Reshaping an antibody against the B5 domain of a tRNA ligase

The surface this antibody covered was a stretch of loop and its neighbouring helices, mixing exposed hydrophobic side chains with charged ones. It belonged to the B5 domain of the phenylalanine-tRNA ligase beta subunit from Mycoplasmoides gallisepticum. Every structure and every effect on binding here was a computational judgement, not a measurement.

Target sequence: EYHQQVKVNYDKIRSLLGSMNYLPDAMIQKSLTDLGFLVEDDLVYVPSYRNDIYNWQDLVEELLKILNINLFQP

Starting antibody Fv: VH: EVQLVESGGGLVQPGRSLTLSCGASGFTLSKYTMHWVRQAPGKGLEWVSGIIPILDLPGYADSVKGRFIISRDNAKNSLYLHMRSLTAEDTALYYCAKDGGFYPLSDAPLEYWGQGTLVTVSS VL: QSVLTQPPSVSAAPGQKVAISCSGSTSNIGSYGVSWYQQFPGTAPKLLLYDNNKRPSGIPDRFSGSKSGTSATLGITGLQTGDEAVYFCSTPDKKDVQQLFGGGTKLTVL

Folding the sequences together gives this model.
Amino acid sequence: EYHQQVKVNYDKIRSLLGSMNYLPDAMIQKSLTDLGFLVEDDLVYVPSYRNDIYNWQDLVEELLKILNINLFQP
Amino acid sequence: EVQLVESGGGLVQPGRSLTLSCGASGFTLSKYTMHWVRQAPGKGLEWVSGIIPILDLPGYADSVKGRFIISRDNAKNSLYLHMRSLTAEDTALYYCAKDGGFYPLSDAPLEYWGQGTLVTVSS
Amino acid sequence: QSVLTQPPSVSAAPGQKVAISCSGSTSNIGSYGVSWYQQFPGTAPKLLLYDNNKRPSGIPDRFSGSKSGTSATLGITGLQTGDEAVYFCSTPDKKDVQQLFGGGTKLTVL
């Protein structure tokens, strides 16, 4: 069950993840879906068991864990 | 020396399946985005499918979604295109191409191309 | 639909110059670098330019490129008969895993 929705901006997510700019929306969306979120376009629904996710920046922290920022080396 | 060698093309009937292979040498295939690009006789280039190393995230052209599956075998350093429900519109020379990018966030071009394998879909 | 548009053909005399355009949208050319490919009959495409204007080793500087907004241009000066080929522009799209190609421009050197 989902208790919150968070609106995201994929350009801002790419920007916060660093200088590597080619990260298609589909890859961000698949990463979030793999983490248990429901993704519909730019709306991300937070599972009720995730009490630590309130905003898009929390989602970026989760993305950093799964994407391992070292794999985006220049 | 980077080399890409496609194989598995041939004449097939409409509605049938075919698997194309691309053997890679001179680089580790799993570290780069890889692509299939096709060219129908007398026509331009049409991107068919690609696979990004992180998450093995595939992409497909609308014309092949649901019918084609891209995959790779890291132990064999090979890329595959599994094609189902073939139609005459799939007749083309199929190229395997290596993206120059080390990771999915690369603006790098398709640096290396194979010579292609011909698929003909005809009754 | 993200369709890269190129003129179907261009021509010019040896020694002259030509420009080949490629029009796209904000999600492709407007967001990413453009690459250009040269293809002679019966051969695989060959990378000519990348990241709008960078030349791989072995490509002479009479091949040049530029981008403005959602349009890119390949320029060729000092045309030679050996430049007769089809030229394709290409760029990714930021929404999905894909690599877009233009329809190709046939260059004839008269």

Binder residues are marked HC (heavy chain) or LC (light chain), and unmarked residues are the target's. Numbering runs sequentially along each chain, not by an antibody scheme. Each mutant was built on the baseline, the best design so far.

The first mutant paired HC D107G with LC D96E. HC Asp107 had no lasting target contact, and LC Asp96 grazed Tyr22, Pro24 and Ala26. Taken together, the mutations appeared to disfavor predicted binding. No reliable pose emerged to explain why.

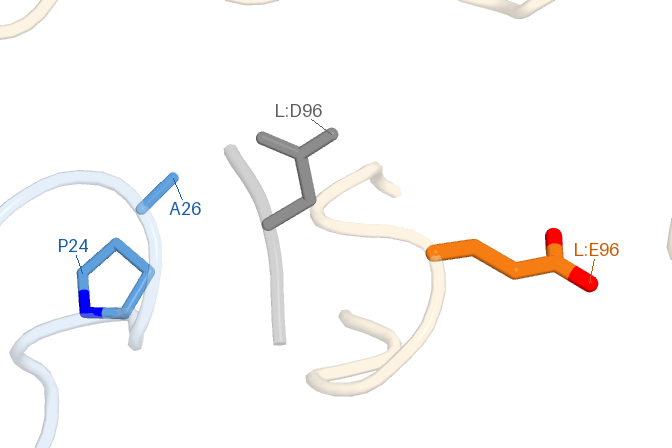
LC D96E overlaid on the earlier pose near Pro24 and Ala26, with the old side chain gray, the new one orange and target residues blue. The close-ups each come from a single predicted structure, whose polar contacts are dashed; the text counts only contacts that most of the models share.

Next came HC L57Y with LC Y32V. HC Leu57, in CDR-H2, lay against Met27 and Lys30, and LC Tyr32 against Tyr22. Carrying both mutations, the antibody was predicted to bind better and became the baseline. HC Tyr57 kept the same partners and LC Val32 let go of Tyr22, while HC Ile54 gained Leu67 and LC Asp96 settled onto Ala26. Those indirect gains may have helped.

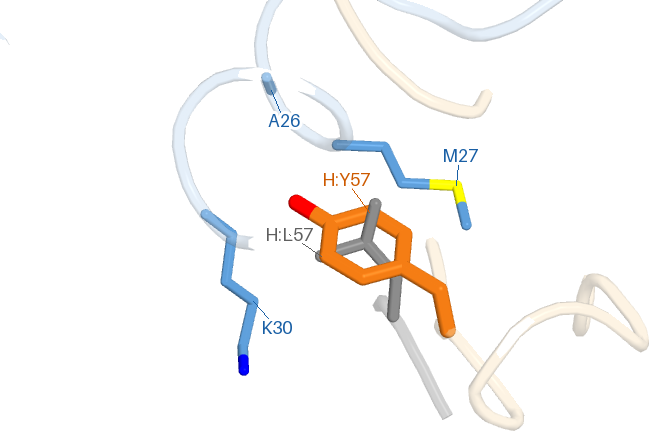
HC L57Y beside Ala26, Met27 and Lys30.

HC F102L, HC Y103E and LC D93G arrived together. HC Phe102 had no regular partner, HC Tyr103 rested on Leu71 and Phe72, and LC Asp93 made a backbone hydrogen bond to Tyr22. Predicted binding afterwards was far weaker, with no dependable pose. Placing a carboxylate beside hydrophobic residues was one plausible cost.

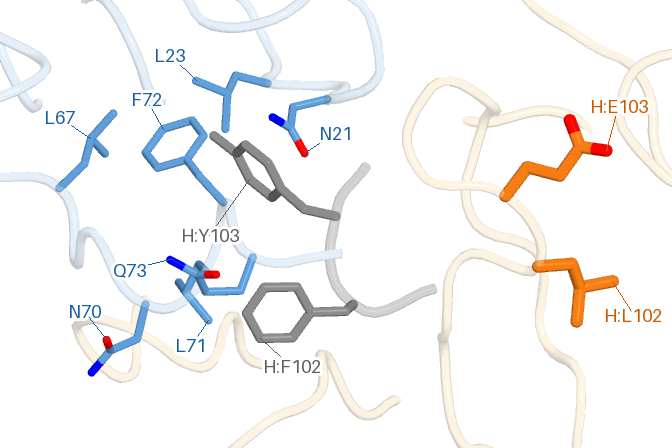
HC F102L and HC Y103E overlaid on the earlier pose near Leu67, Leu71 and Phe72.

HC P53M and HC Y57L replaced a proline without stable contacts and the tyrosine on Met27 and Lys30. When introduced, they had little effect on modelled binding, so the baseline stayed. HC Met53 found no partner, while HC Leu57 covered Ala26, Met27 and Lys30, suggesting that leucine could stand in for the ring.

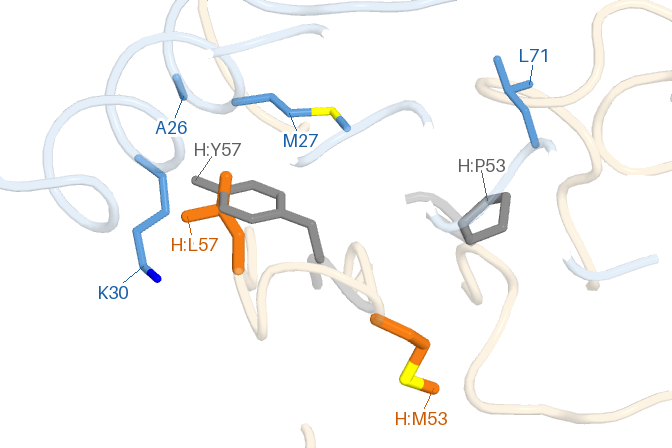
HC Y57L and HC P53M with Ala26, Met27, Lys30 and Leu71.

HC Y57I changed that same tyrosine on Met27 and Lys30. Relative to the baseline, it greatly weakened the predicted association and left no trustworthy pose. Isoleucine branches closer to the backbone than leucine or tyrosine, so shape probably mattered beyond hydrophobicity.

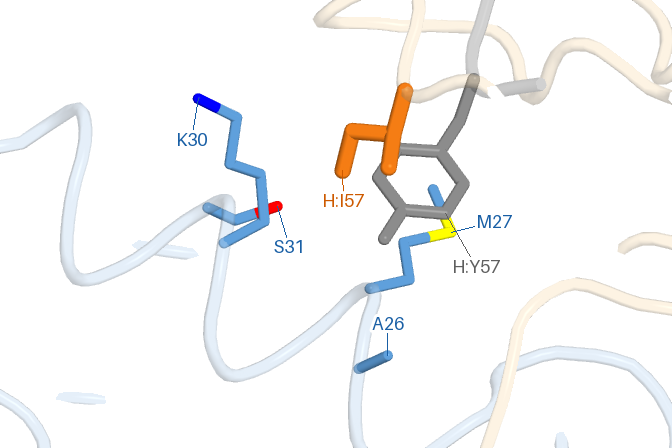
HC Y57I near Ala26, Met27, Lys30 and Ser31.

HC D107G and LC D96E then returned, with HC Asp107 still unengaged and LC Asp96 now against Ala26. The computed outcome was positive for binding, and both were kept. LC Glu96 only brushed Pro24 and Ala26, but the pose shifted, bringing HC Tyr103 onto Tyr22, HC Pro104 onto Pro24 and HC Leu105 onto Leu23. Glycine may have let CDR-H3 rearrange, though the pair's earlier loss showed that any benefit depended on the surrounding sequence.

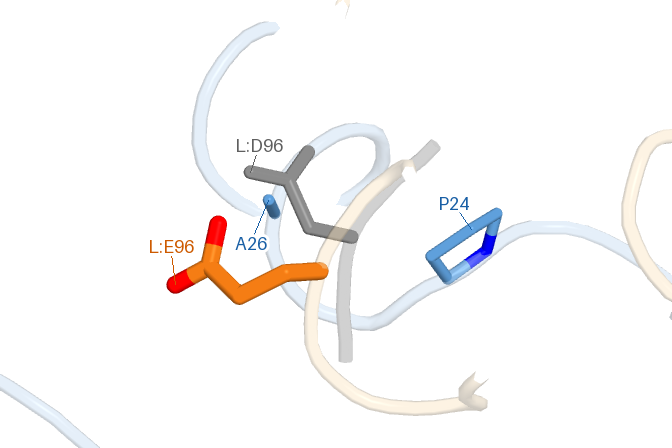
LC D96E beside Pro24 and Ala26.

HC Y57W enlarged the ring lying on Met27 and Lys30. On its own, it appeared to disfavor predicted binding strongly. Tryptophan kept both partners and added Ala26, but HC Pro104 lost Pro24. Its bulk may have disturbed the fit elsewhere.

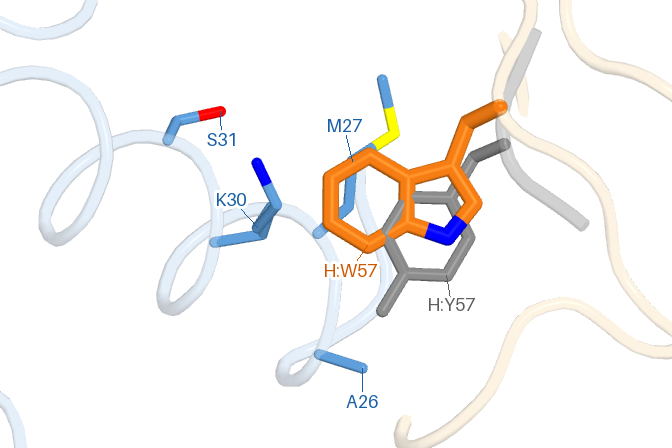
HC Y57W with Ala26, Met27, Lys30 and Ser31.

Another mutant combined HC L105F and LC K94R. HC Leu105 touched Tyr22, Leu23 and Pro24 and shared a backbone hydrogen bond with Tyr22. LC Lys94 formed a salt bridge with Asp11, near the like-charged Arg14, and bonded backbone to backbone with Asp25. With these mutations, the antibody was expected to bind far worse. LC Arg94 preserved the lysine's interactions, but HC Phe105 retained only packing on Tyr22, making it a likely contributor.

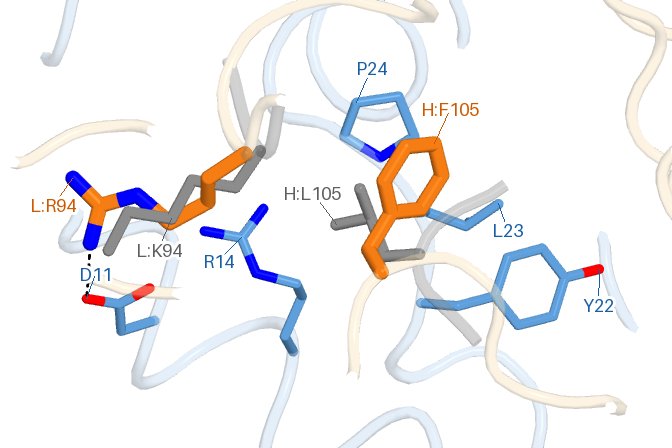
LC K94R and HC L105F with Asp11, Arg14, Tyr22, Leu23 and Pro24.

HC L105F was then tried alone, replacing the leucine that spanned Tyr22 to Pro24. Modelled binding was weaker. Phenylalanine reached Tyr22 and Pro24 but again lost Leu23 and the backbone bond, perhaps because the ring held the loops apart. The larger drop in the double mutant hinted that LC K94R had added its own cost.

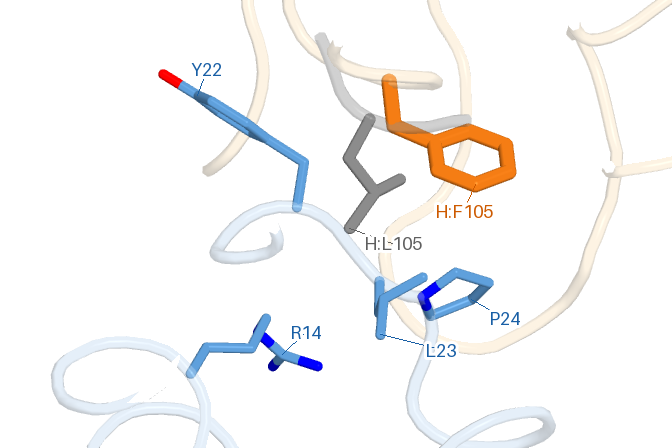
HC L105F near Arg14, Tyr22, Leu23 and Pro24.

HC I54P altered a CDR-H2 residue seated on Leu23 and Met27. Once introduced, it improved predicted binding and joined the baseline. HC Pro54 lay against Leu67 in a shifted pose, where HC Ile52 gained Tyr22 and Pro24, LC Pro92 gained Tyr22, and CDR-H3 gave up its recently acquired contacts. Proline restricts the backbone and may have held CDR-H2 in a suitable shape.

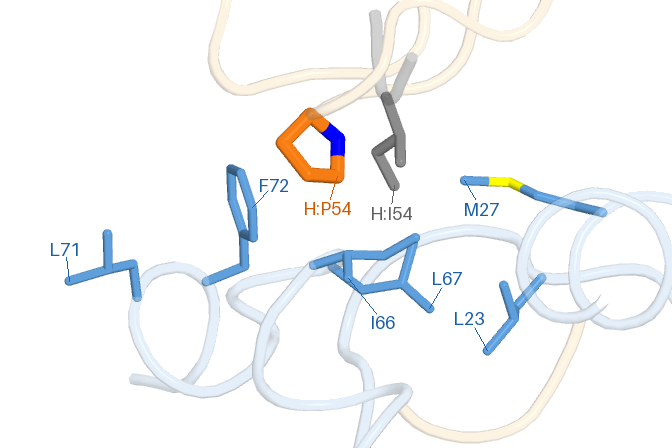
HC I54P with Leu23, Met27, Ile66, Leu67 and Leu71.

HC P53Y and HC P54L replaced adjacent prolines, the first skimming Asn21 and Met27, the second touching Leu67. Against the baseline, they sharply weakened the computed association. HC Tyr53 hydrogen-bonded to Ser19 and HC Leu54 reached Leu23, Met27 and Leu67, yet Tyr22 lost HC Ile52 and its hydrogen bonds with LC Asp93 and LC Glu96. Lost loop rigidity may have outweighed the new contacts.

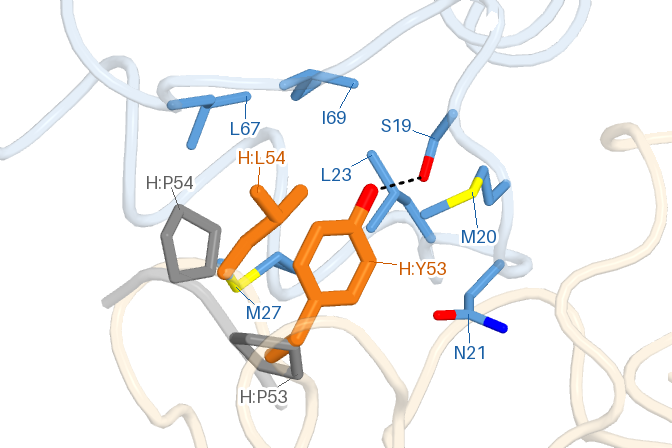
HC P54L and HC P53Y with Ser19, Asn21, Leu23, Met27 and Leu67.

LC V32Y restored the original tyrosine where valine had no persistent contact. The computed result was negative for binding. The ring regained Tyr22, so the contacts did not explain the loss.

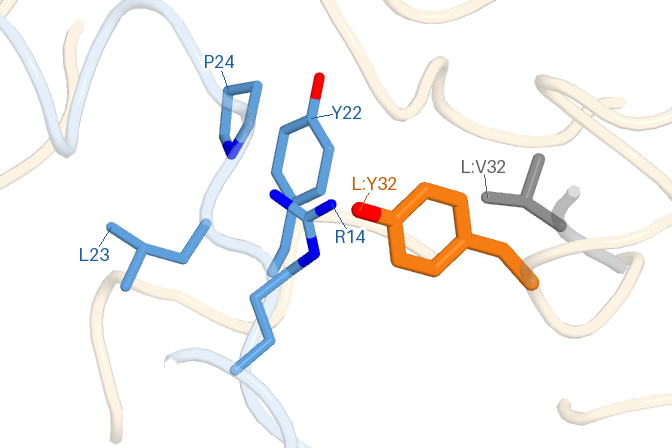
LC V32Y near Arg14, Tyr22, Leu23 and Pro24.

HC I52Y, HC Y57R and LC P92W followed. HC Ile52 touched Tyr22, Pro24 and Met27, HC Tyr57 covered Ala26, Met27 and Lys30, and LC Pro92 met Tyr22. As a group, the mutations appeared to disfavor modelled binding heavily, and no convincing pose formed. Crowding around Tyr22 or repulsion from Lys30 could have been responsible.

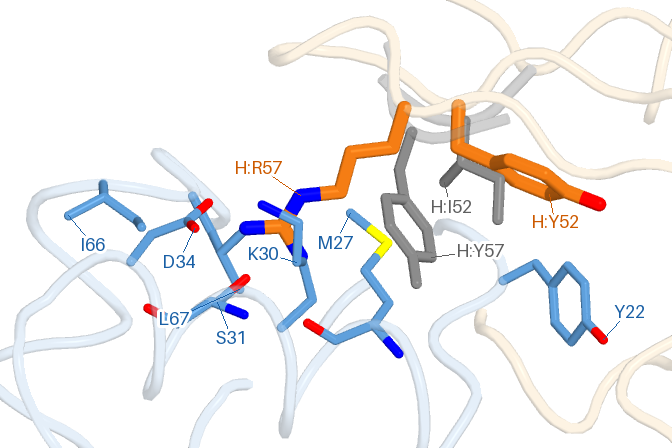
HC I52Y and HC Y57R overlaid on the earlier pose near Tyr22, Met27 and Lys30.

Next were HC Y57L, HC L105R and LC D93S. HC Tyr57 sat on Ala26, Met27 and Lys30, HC Leu105 now leaned on Arg14, and LC Asp93 had its backbone hydrogen bond to Tyr22. Carrying all three, the antibody was predicted to bind better and became the baseline. HC Leu57 kept the same partners, while HC Arg105 and LC Ser93 made only glancing contact. HC Leu55 gained Met27 and Ser31, and LC Val32 gained Tyr22, possibly offsetting lost hydrogen bonds to Tyr22. No single mutation could be credited.

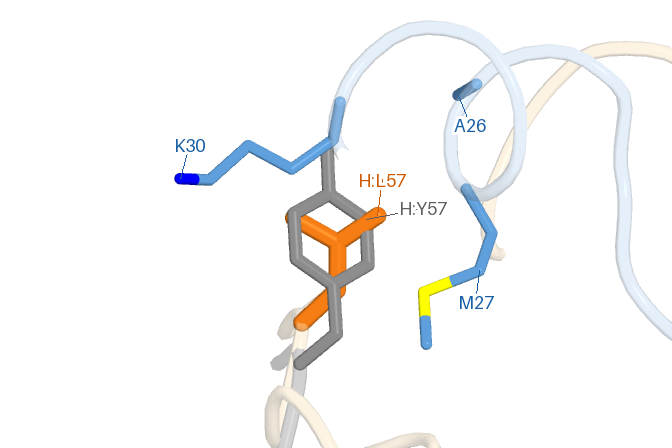
HC Y57L beside Ala26, Met27 and Lys30.

HC P104E, HC P109Y and LC V32Y replaced two CDR-H3 prolines without firm contacts and the valine on Tyr22. Expected binding afterwards was much weaker. Neither new HC residue engaged the target. LC Tyr32 added a hydrogen bond to the Leu23 backbone, but HC Lys31 and HC Thr33 lost their backbone bonds to Asn21. Removing the prolines may have reshaped the site, and this tyrosine had already hurt on its own.

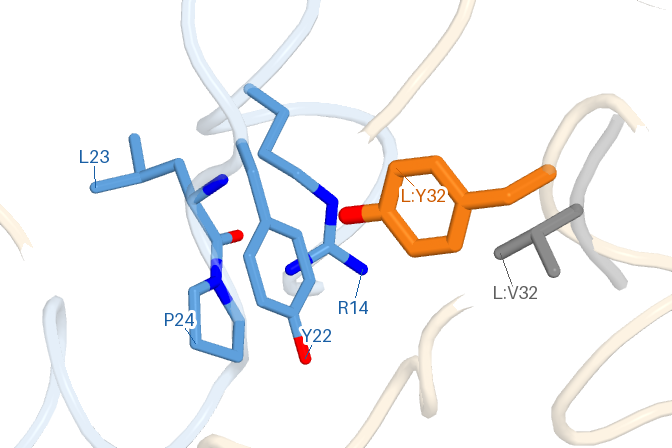
LC V32Y with Arg14, Tyr22, Leu23 and Pro24.

LC K94N replaced the lysine that paired with Asp11 near Arg14. In this binder it left predicted binding about the same and was not kept. Asparagine preserved the backbone bond to Asp25, and relief of repulsion from Arg14 may have balanced the lost salt bridge.

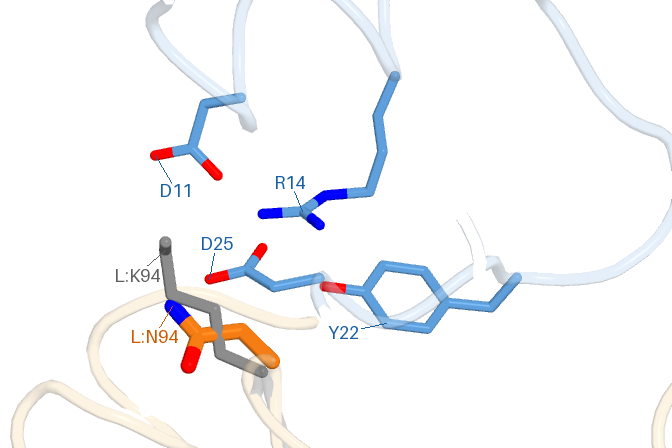
LC K94N with Asp11, Arg14, Tyr22 and Asp25.

The best design carried HC I54P, L105R and D107G with LC Y32V, D93S and D96E, while HC position 57 had returned to leucine. It was predicted to bind far better than the start, with a confidently modelled interface.

Final antibody Fv: VH: EVQLVESGGGLVQPGRSLTLSCGASGFTLSKYTMHWVRQAPGKGLEWVSGIIPPLDLPGYADSVKGRFIISRDNAKNSLYLHMRSLTAEDTALYYCAKDGGFYPRSGAPLEYWGQGTLVTVSS VL: QSVLTQPPSVSAAPGQKVAISCSGSTSNIGSVGVSWYQQFPGTAPKLLLYDNNKRPSGIPDRFSGSKSGTSATLGITGLQTGDEAVYFCSTPSKKEVQQLFGGGTKLTVL

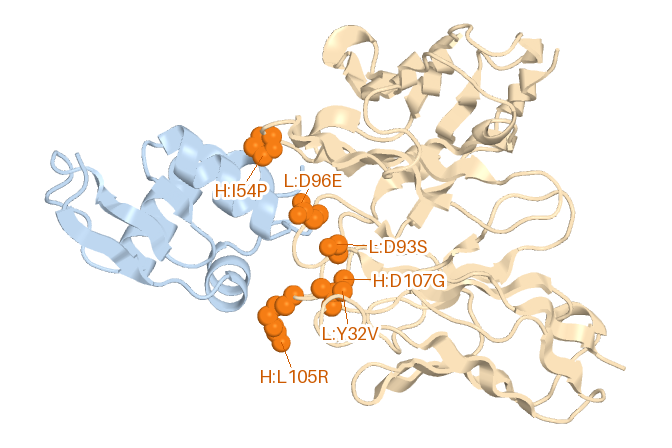
The final complex, with the target pale blue, the binder pale orange and side chains that differ from the start as orange spheres.

For this target, the predictions favored a compact, hydrophobic CDR-H2: HC Ile52, Leu55 and Leu57 around the target's Met27, and HC Pro54 against its Leu67 and Ile69. HC position 57 accepted leucine or tyrosine. Along the target's loop, the favored design placed the small LC Val32 and LC Pro92 on Tyr22, the aromatic HC Tyr32 and HC Tyr103 on Met20, and hydrogen bonds from HC Lys31 and HC Thr33 on Asn21. LC Lys94 and LC Lys95 paired with the backbone of Asp25 and Ala26, although the charge at LC position 94 seemed dispensable.

The predictions argued against isoleucine or tryptophan at HC position 57, phenylalanine at HC position 105 and tyrosine at LC position 32. Less certainly, since the evidence came from combined mutations, they also discouraged replacing HC Tyr103 or removing pairs of prolines from the HC loops.